# Changing a nanobody against a Zavarzinia ferredoxin-domain protein

The target is a (2Fe-2S) ferredoxin domain-containing protein from Zavarzinia.

Target sequence: MAKDTGKALNTGWDDIVLVCAKCERKLKGGFGPSGKKDLSKVLARALDEQGARIGVVETLCLDVCPRGGVTALLASRPGRFSVIREGTPVEDALAALDLDEAQSG

Starting nanobody, numbered sequentially along the chain: EVQLVESGGGLVQPGGSLRLSCAASGRTSIIKIMAWFRQAPGQEREFVAGIIWKDGETLYADSVRGRFTNSRDNSKNTLYLQMNSLRAEDTAVYYCAANYISLRKYMREPKFYKYWGQGTLVTVSS

Co-folded model of the target and the binder:
């Protein structure tokens, strides 16, 4: 059991996509081929299928409240929020996050 | 939804040149990165060269740097590989690959690529 504060565990992730859970609950889906999936699940599946070592984690409200969309960001770039509109294909959602620029800089 | 077709392979003498083409069709607007891999019998698939589609930034495997040149024609959605100064160890099936995620760090990894062509054989022999 991990009972000691300060003990580190290596995740093997190169970055983390943080997705606003409140935005997802308000939107109740809106992504994927059927339009019924949460953004976080669609992103996680796509990254996993491609072998990218990038985690997708839901987070508490980011105080950005978009209409018809979900706020997300990269942990490596905490000062840049992206709003991903309902119905955005996974390819375009990943492009909006600009994963390559974040990893290079 | 994206199809890749390689062409241009063949038999060539050591020191010779070949130009490979990879034509993309279908839903090509989603392509963000493309690459060439090669596989010789009994070996793992090896990265050769990759390109970020938007700006044309290219990376090469050390074994081909200075001999191979990657280039693209955006209007035809076609990736080219100019192979000069060919050696026997360049003999392999050459595969074109593409992905809709632009992750430079993963460019060298075959698992990263969602779309693959069926390959074109390059044989370098005297």
């Amino acid at each position: 059991m991990a009972k000691d504060t300060g003990k580190a565990l290596n995740t093997g992730w190169d970055d983390i996509v943080l997705v606003c859970a409140k935005c997802e609950r308000k939107l109740k889906g809106g992504f994927g081929p059927s339009g019924k999936k949460d953004l976080s699940k669609v992103l996680a599946r796509a990254l996993d299928e491609q072998g990218a070592r990038i985690g997708v984690v839901e987070t508490l409200c980011l105080d950005v409240c978009p209409r018809g969309g979900v706020t997300a960001l990269l942990a490596s770039r905490p000062g840049r929020f992206s709003v991903i509109r309902e119905g955005t294909p996974v390819e375009d959602a990943l492009a909006a996050l600009d994963l390559d620029e974040a990893q290079s800089g | 939804e994206v199809q890749l077709v390689e062409s241009g392979g063949g038999l060539v003498q050591p020191g010779g040149s070949l130009r490979l083409s990879c034509a993309a069709s279908g839903r090509t607007s989603i392509i963000k990165i493309m690459a060439w891999f090669r596989q010789a019998p009994g070996q793992e698939r090896e990265f050769v060269a990759g390109i970020i589609w938007k700006d044309g930034e290219t990376l090469y495997a050390d074994s081909v740097r200075g001999r191979f040149t990657n280039s693209r024609d955006n209007s035809k959605n076609t990736l080219y590989l100019q192979m000069n100064s060919l050696r026997a160890e360049d003999t392999a099936v050459y595969y074109c690959a593409a992905n809709y995620i632009s992750l430079r760090k993963y460019m060298r990894e075959p698992k990263f690529y969602k779309y693959w062509g069926q390959g074109t054989l390059v044989t370098v022999s005297s």

All structures and outcomes here are computed predictions, untested by experiment.

## Round 1

Following isoleucine 30 to tryptophan in CDR1 and leucine 103 to valine in CDR3, the predicted complex is about equally stable. Trp30 adds a hydrogen bond to target Asp92, but the shorter Val103 loses target Ile54, and binder Arg27 loses its salt bridge to target Glu91. Gains and losses may cancel. The starting design remains the template, the best design so far.

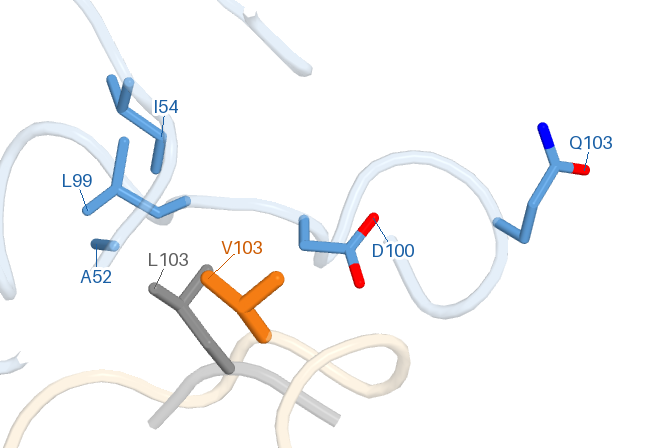
Leucine 103 to valine near target Ile54 and Leu99, with the old side chain gray, the new orange and target residues blue. These views use one predicted model apiece and draw its polar contacts as dashes; the discussion ignores those that don't recur across predictions.

## Round 2

Under asparagine 99 to serine and tyrosine 113 to glutamine, both in CDR3, the interface is predicted to weaken. No reliable pose emerges. Asn99 hydrogen-bonds to target Gln50, which serine may be too short to reach, while Tyr113 has no steady target contact. The template stays.

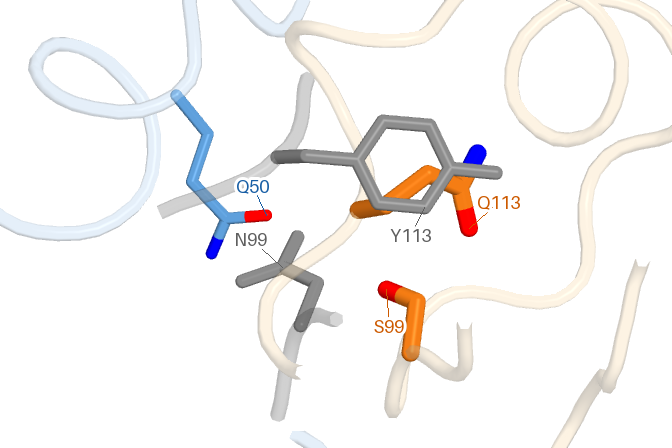
Asparagine 99 to serine and tyrosine 113 to glutamine, with target Gln50.

## Round 3

Isoleucine 101 to methionine and lysine 111 to arginine, applied to CDR3, yield a tighter predicted binder. Flexible Met101 keeps isoleucine's contacts with target Gln50 and Leu94 and also reaches Leu47 and Leu99. Where lysine only grazes the target, Arg111 hydrogen-bonds to the backbone of Asp48 and Glu49. Either change could help, and this becomes the template.

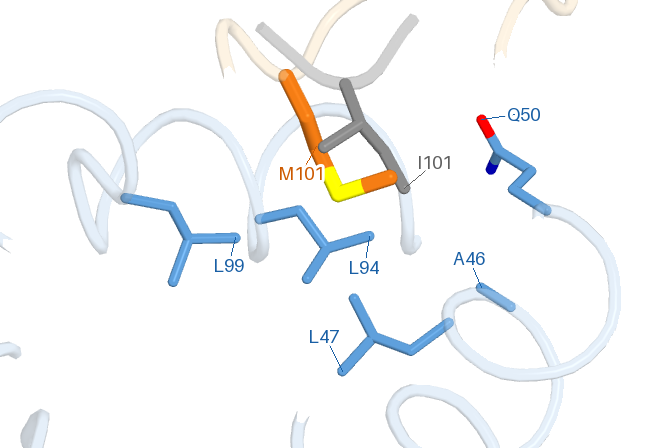
Isoleucine 101 to methionine among target Leu47, Gln50, Leu94 and Leu99.

## Round 4

Following tyrosine 100 to tryptophan and serine 102 to tyrosine, the predicted complex is far less stable. Its pose is uncertain. In the template, Tyr100 lies against target Glu91 and Leu94, and Ser102 hydrogen-bonds to target Asp100. Larger rings may crowd either site, and neither is kept.

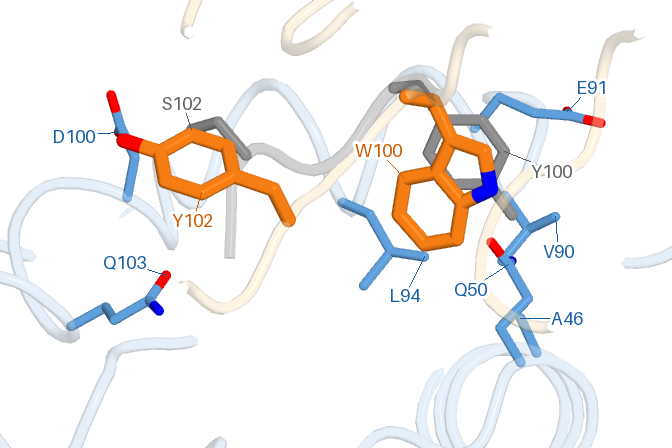
Tyrosine 100 to tryptophan and serine 102 to tyrosine, overlaid on the earlier pose near target Gln50, Glu91, Leu94 and Asp100.

## Round 5

Under methionine 101 to isoleucine and arginine 111 to tyrosine, the modelled interface becomes much weaker. No dependable pose remains. Isoleucine is compatible with the starting pose, so suspicion falls more on Tyr111, which cannot reproduce arginine's hydrogen bonding to the target backbone. The template stays.

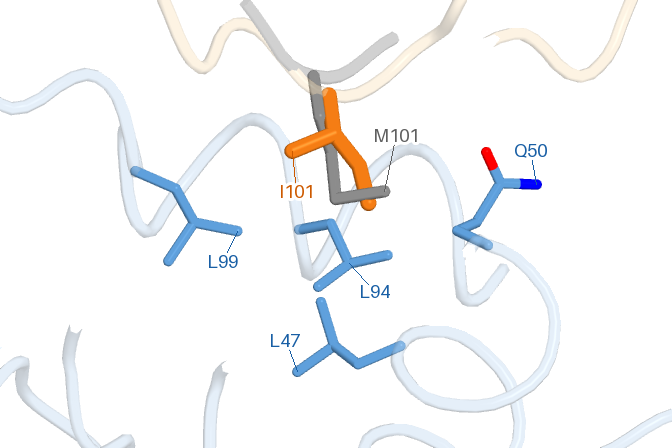
Methionine 101 to isoleucine near target Leu47, Leu94 and Leu99.

## Round 6

Methionine 101 to leucine and proline 110 to leucine yield a predicted binder roughly equivalent to the template. Of methionine's partners, Leu101 retains only target Leu94, and position 110 has no steady contact either way. The contacts do not explain why the lost packing costs so little. Neither change is kept.

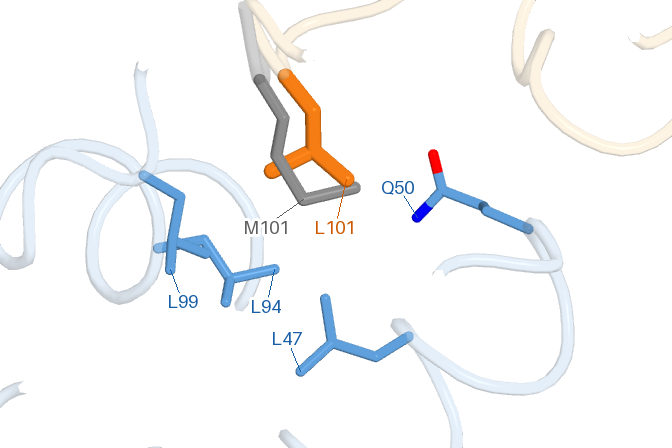
Methionine 101 to leucine near target Leu47, Leu94 and Leu99.

## Round 7

Following serine 102 to threonine and tyrosine 113 to tryptophan, the predicted complex is far more stable. Thr102 still rests on target Asp100 but trades serine's hydrogen bond there for a backbone-to-backbone bond with target Leu99. Trp113 merely brushes target Gln50. Elsewhere, binder Lys32 bonds to the backbone of target Ala95, and binder Lys54 pairs with target Asp100, suggesting the loops settle better together. This becomes the template.

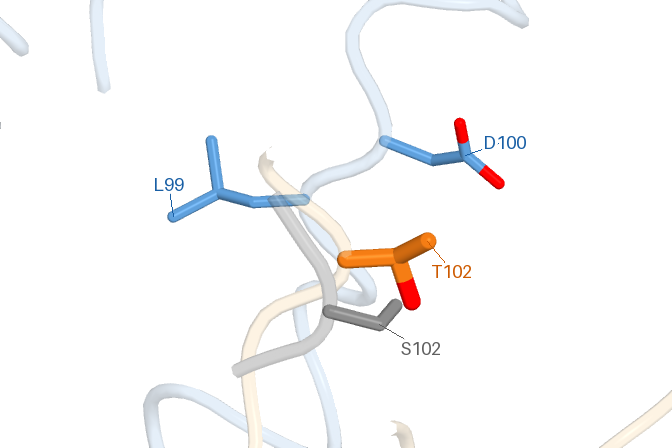
Serine 102 to threonine beside target Leu99 and Asp100.

## Round 8

Under lysine 54 to proline in CDR2 and tyrosine 100 to tryptophan, the interface is expected to weaken greatly. The pose is unreliable. Proline cannot maintain lysine's salt bridge to target Asp100, and Trp100 again accompanies a steep decline, perhaps being too bulky beside target Leu94 and Ala95. The template stays.

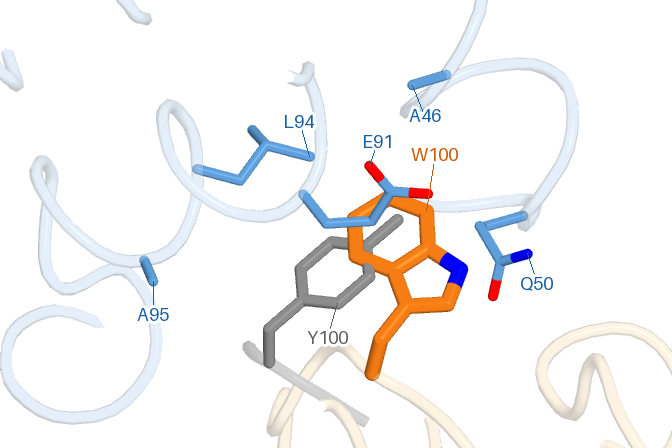
Tyrosine 100 to tryptophan near target Gln50, Glu91, Leu94 and Ala95.

## Round 9

Lysine 32 to arginine in CDR1 and tyrosine 100 to leucine yield a looser predicted binder. Arg32 preserves the salt bridge to target Asp98, but both new residues stop packing against target Ala95. Leu100 also lacks tyrosine's hydrogen bond to target Gln50. Poorer coverage of this helix may be the cost, and the template stays.

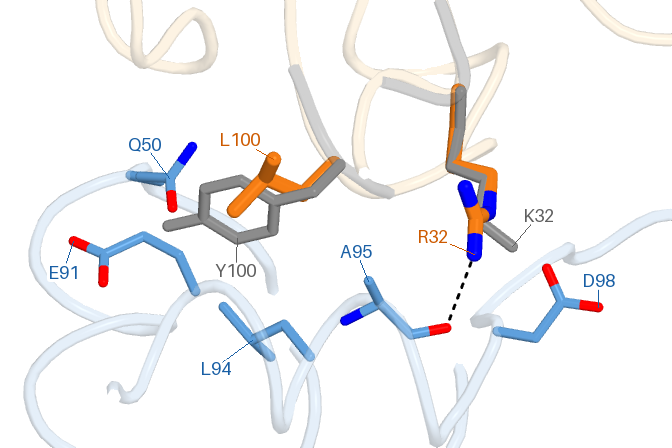
Tyrosine 100 to leucine and lysine 32 to arginine near target Gln50, Leu94, Ala95 and Asp98.

## Round 10

Following arginine 27 to glycine in CDR1 and phenylalanine 112 to asparagine in CDR3, the modelled complex is much less stable. No trustworthy pose is found. Glycine removes a salt bridge to target Asp92. Phe112 bonds to target Gln50 through its backbone, which its ring may help position. Both changes are dropped.

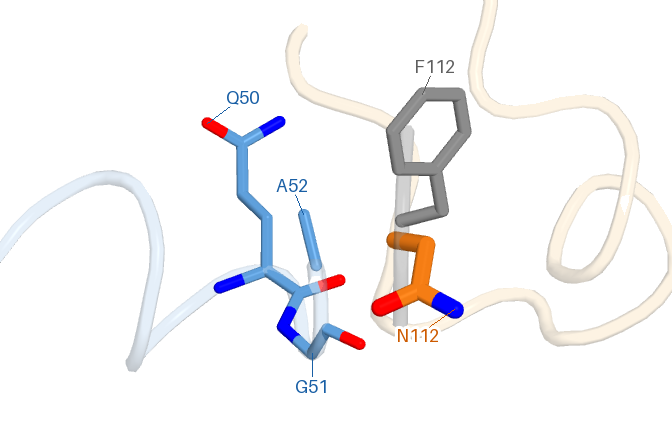
Phenylalanine 112 to asparagine, overlaid on the earlier pose near target Gln50, Gly51 and Ala52.

## Round 11

Under tyrosine 100 to methionine and methionine 101 to leucine, the predicted interface becomes neither clearly stronger nor weaker. Met100 loses the hydrogen bond to target Gln50 but still covers Glu91, Leu94 and Ala95. Leu101 this time keeps target Leu47, Leu94 and Leu99. Packing therefore seems more important than tyrosine's hydroxyl. The template stays.

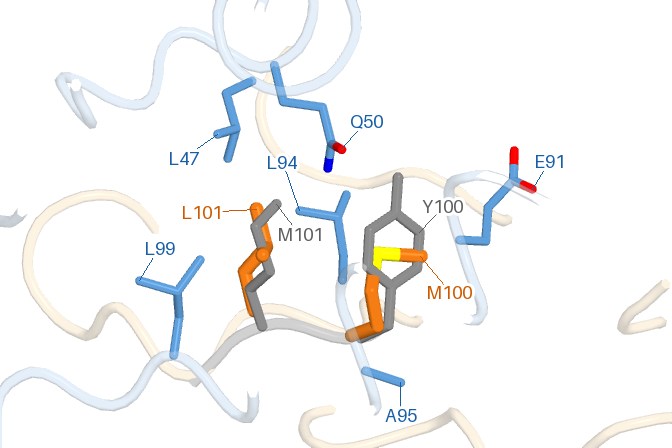
Tyrosine 100 to methionine and methionine 101 to leucine near target Leu47, Glu91, Leu94, Ala95 and Leu99.

## Round 12

Leucine 103 to tryptophan and arginine 104 to histidine yield a far looser predicted binder. Its placement is uncertain. Tryptophan may not fit where Leu103 meets target Ile54 and Leu99. Histidine, shorter and mostly neutral, is a poor substitute in Arg104's salt bridges to target Asp100 and Glu101. The template stays.

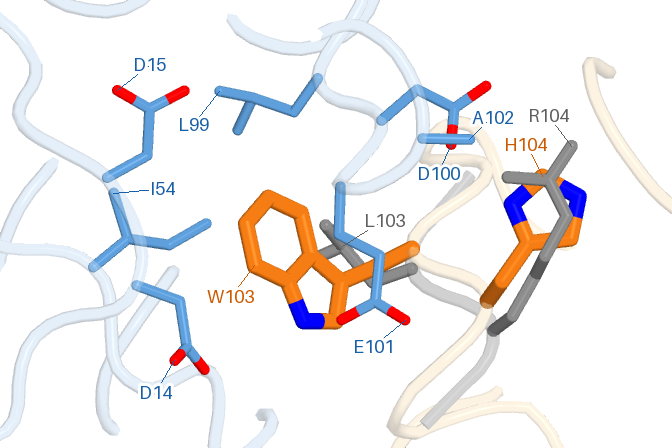
Leucine 103 to tryptophan and arginine 104 to histidine near target Ile54, Leu99, Asp100 and Glu101.

## Round 13

Following lysine 54 to proline and tyrosine 106 to leucine, the predicted complex is less stable. Pro54 gives up the salt bridge to target Asp100. Leu106 still lies against target Gly51 and Ala52 but loses tyrosine's hydrogen bonds to Asp14 and the Arg53 backbone. Either polar loss could matter, and neither change is kept.

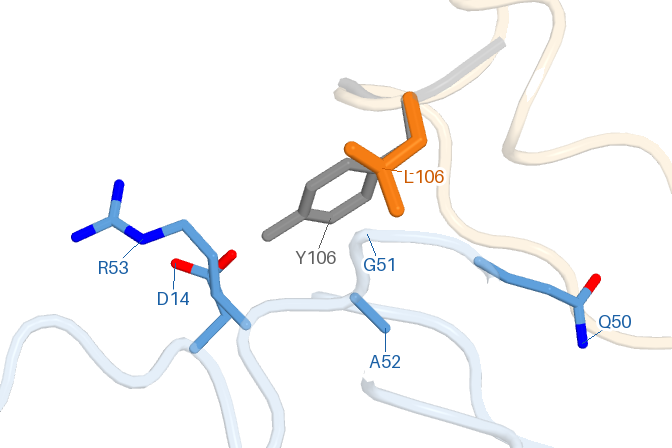
Tyrosine 106 to leucine near target Asp14, Gly51, Ala52 and Arg53.

## Round 14

Under arginine 111 to glutamate and tryptophan 113 to leucine, the modelled interface becomes far weaker. Glu111 loses the backbone bonds to target Asp48 and Glu49, and these acidic residues probably repel it. Leu113 has no steady target contact, and binder Ile30, Lys32 and Asn99 also lose interactions. The template stays.

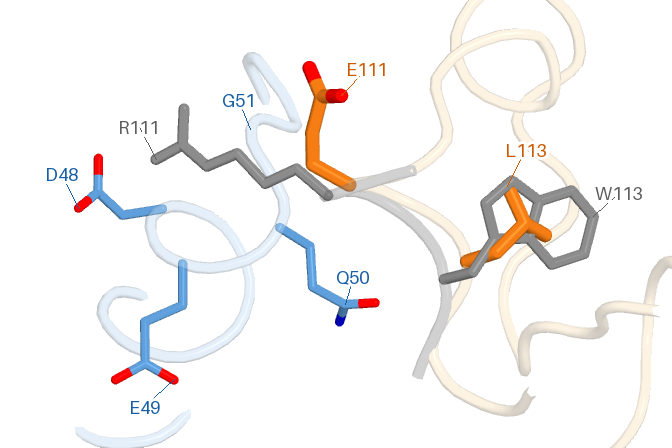
Arginine 111 to glutamate and tryptophan 113 to leucine near target Asp48, Glu49 and Gln50.

## Round 15

Threonine 102 to tyrosine and lysine 114 to asparagine yield a much looser predicted binder. Tyr102 loses the backbone bond to target Leu99, while Asn114 trades a salt bridge with target Glu91 for a hydrogen bond to Gln50. CDR1 also loses contacts with target Asp92 and Ala95. As in round 4, a ring at 102 may be too large. Both changes are dropped.

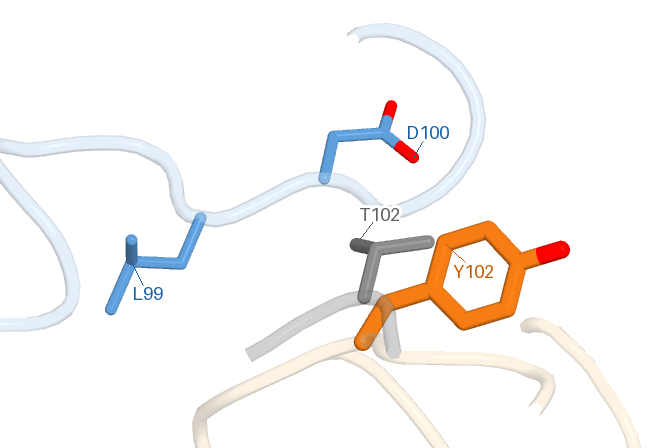
Threonine 102 to tyrosine beside target Leu99 and Asp100.

## Round 16

Following glutamate 109 to serine and lysine 114 to proline, the predicted complex is more stable. Position 109 has no steady contact either way. Pro114 gives up the salt bridge to target Glu91 and rests against Gln50. The contacts hardly explain the gain, though proline may stiffen CDR3, and removing a negative charge may suit this acidic surface. This becomes the template.

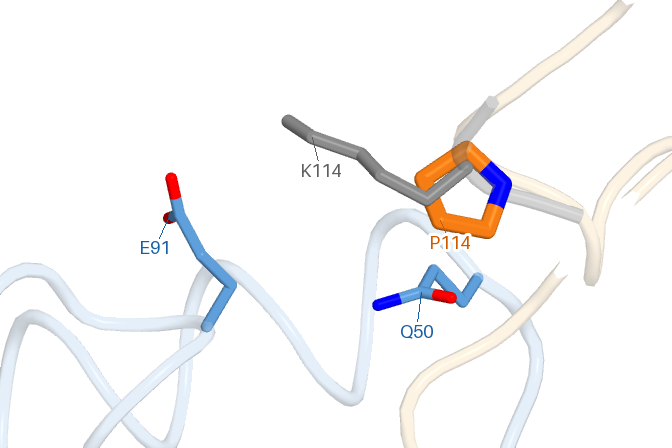
Lysine 114 to proline near target Gln50 and Glu91.

## Round 17

Under tyrosine 106 to leucine and phenylalanine 112 to tyrosine, the interface is expected to become much weaker. Tyr112 gains packing against target Gln50 and Gly51, but Leu106 again forfeits the hydrogen bonds to target Asp14 and Arg53. Binder Leu103, Arg104 and Arg111 lose contacts too, suggesting a wider disturbance of CDR3. The template stays.

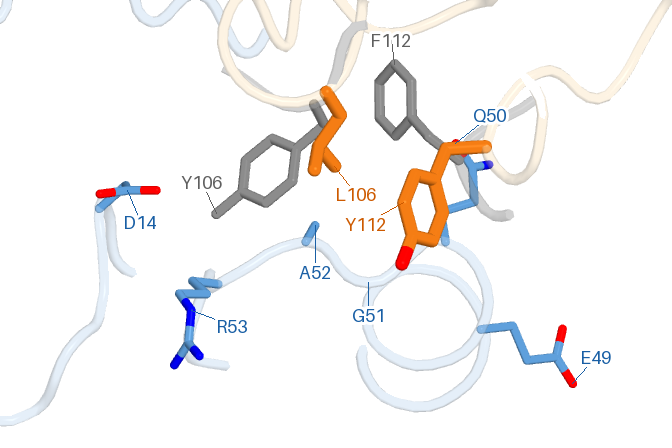
Tyrosine 106 to leucine and phenylalanine 112 to tyrosine near target Asp14, Gln50, Gly51 and Arg53.

## Round 18

Lysine 105 to arginine and arginine 111 to lysine yield a looser predicted binder. Arg105 keeps the salt bridge to target Asp14 and adds one to Glu101, which binder Arg104 loses. Lys111 preserves the charge but not the bonds to the backbone of target Asp48 and Glu49, suggesting that arginine's guanidinium group matters. The template stays.

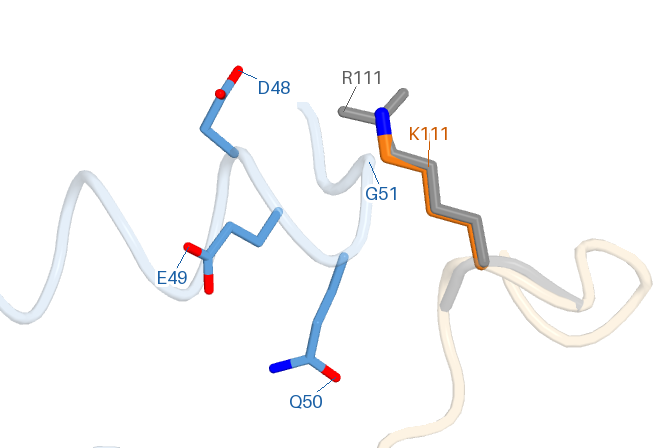
Arginine 111 to lysine near target Asp48, Glu49, Gln50 and Gly51.

## What this target wants from a binder

The best design combines the changes from rounds 3, 7 and 16 and is predicted to bind far better than the starting nanobody.

Final sequence: EVQLVESGGGLVQPGGSLRLSCAASGRTSIIKIMAWFRQAPGQEREFVAGIIWKDGETLYADSVRGRFTNSRDNSKNTLYLQMNSLRAEDTAVYYCAANYMTLRKYMRSPRFWPYWGQGTLVTVSS

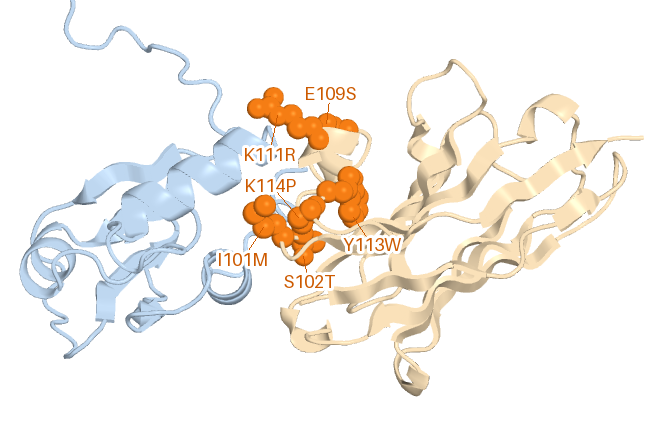
The final complex, with the target pale blue, the binder pale orange and side chains that differ from the start as orange spheres.

Because the changes come in pairs, individual roles remain inferences. The predictions favor a hydrophobic center in CDR3. Binder Tyr100, Met101 and Leu103 cover target Leu47, Ile54, Leu94 and Leu99, with methionine tolerated at 100, leucine at 101 and valine at 103. A small residue at 102, here threonine, accompanies backbone pairing with target Leu99.

Around that center, the predictions favor positive side chains facing the target's acids: binder Arg27 with Asp92, Lys32 with Asp98, Lys54 with Asp100, Arg104 with Asp100 and Glu101, and Lys105 with Asp14. They also favor the hydrogen bonds of binder Asn99 to target Gln50, binder Tyr106 to target Asp14 and Arg53, and binder Arg111 to the target backbone at Asp48 and Glu49. Binder Phe112, Trp113 and Pro114 may chiefly shape the loop.

The predictions argue against tryptophan at binder positions 100 or 103, tyrosine at 102, proline at 54, leucine at 106, and replacing arginine at 104 or 111.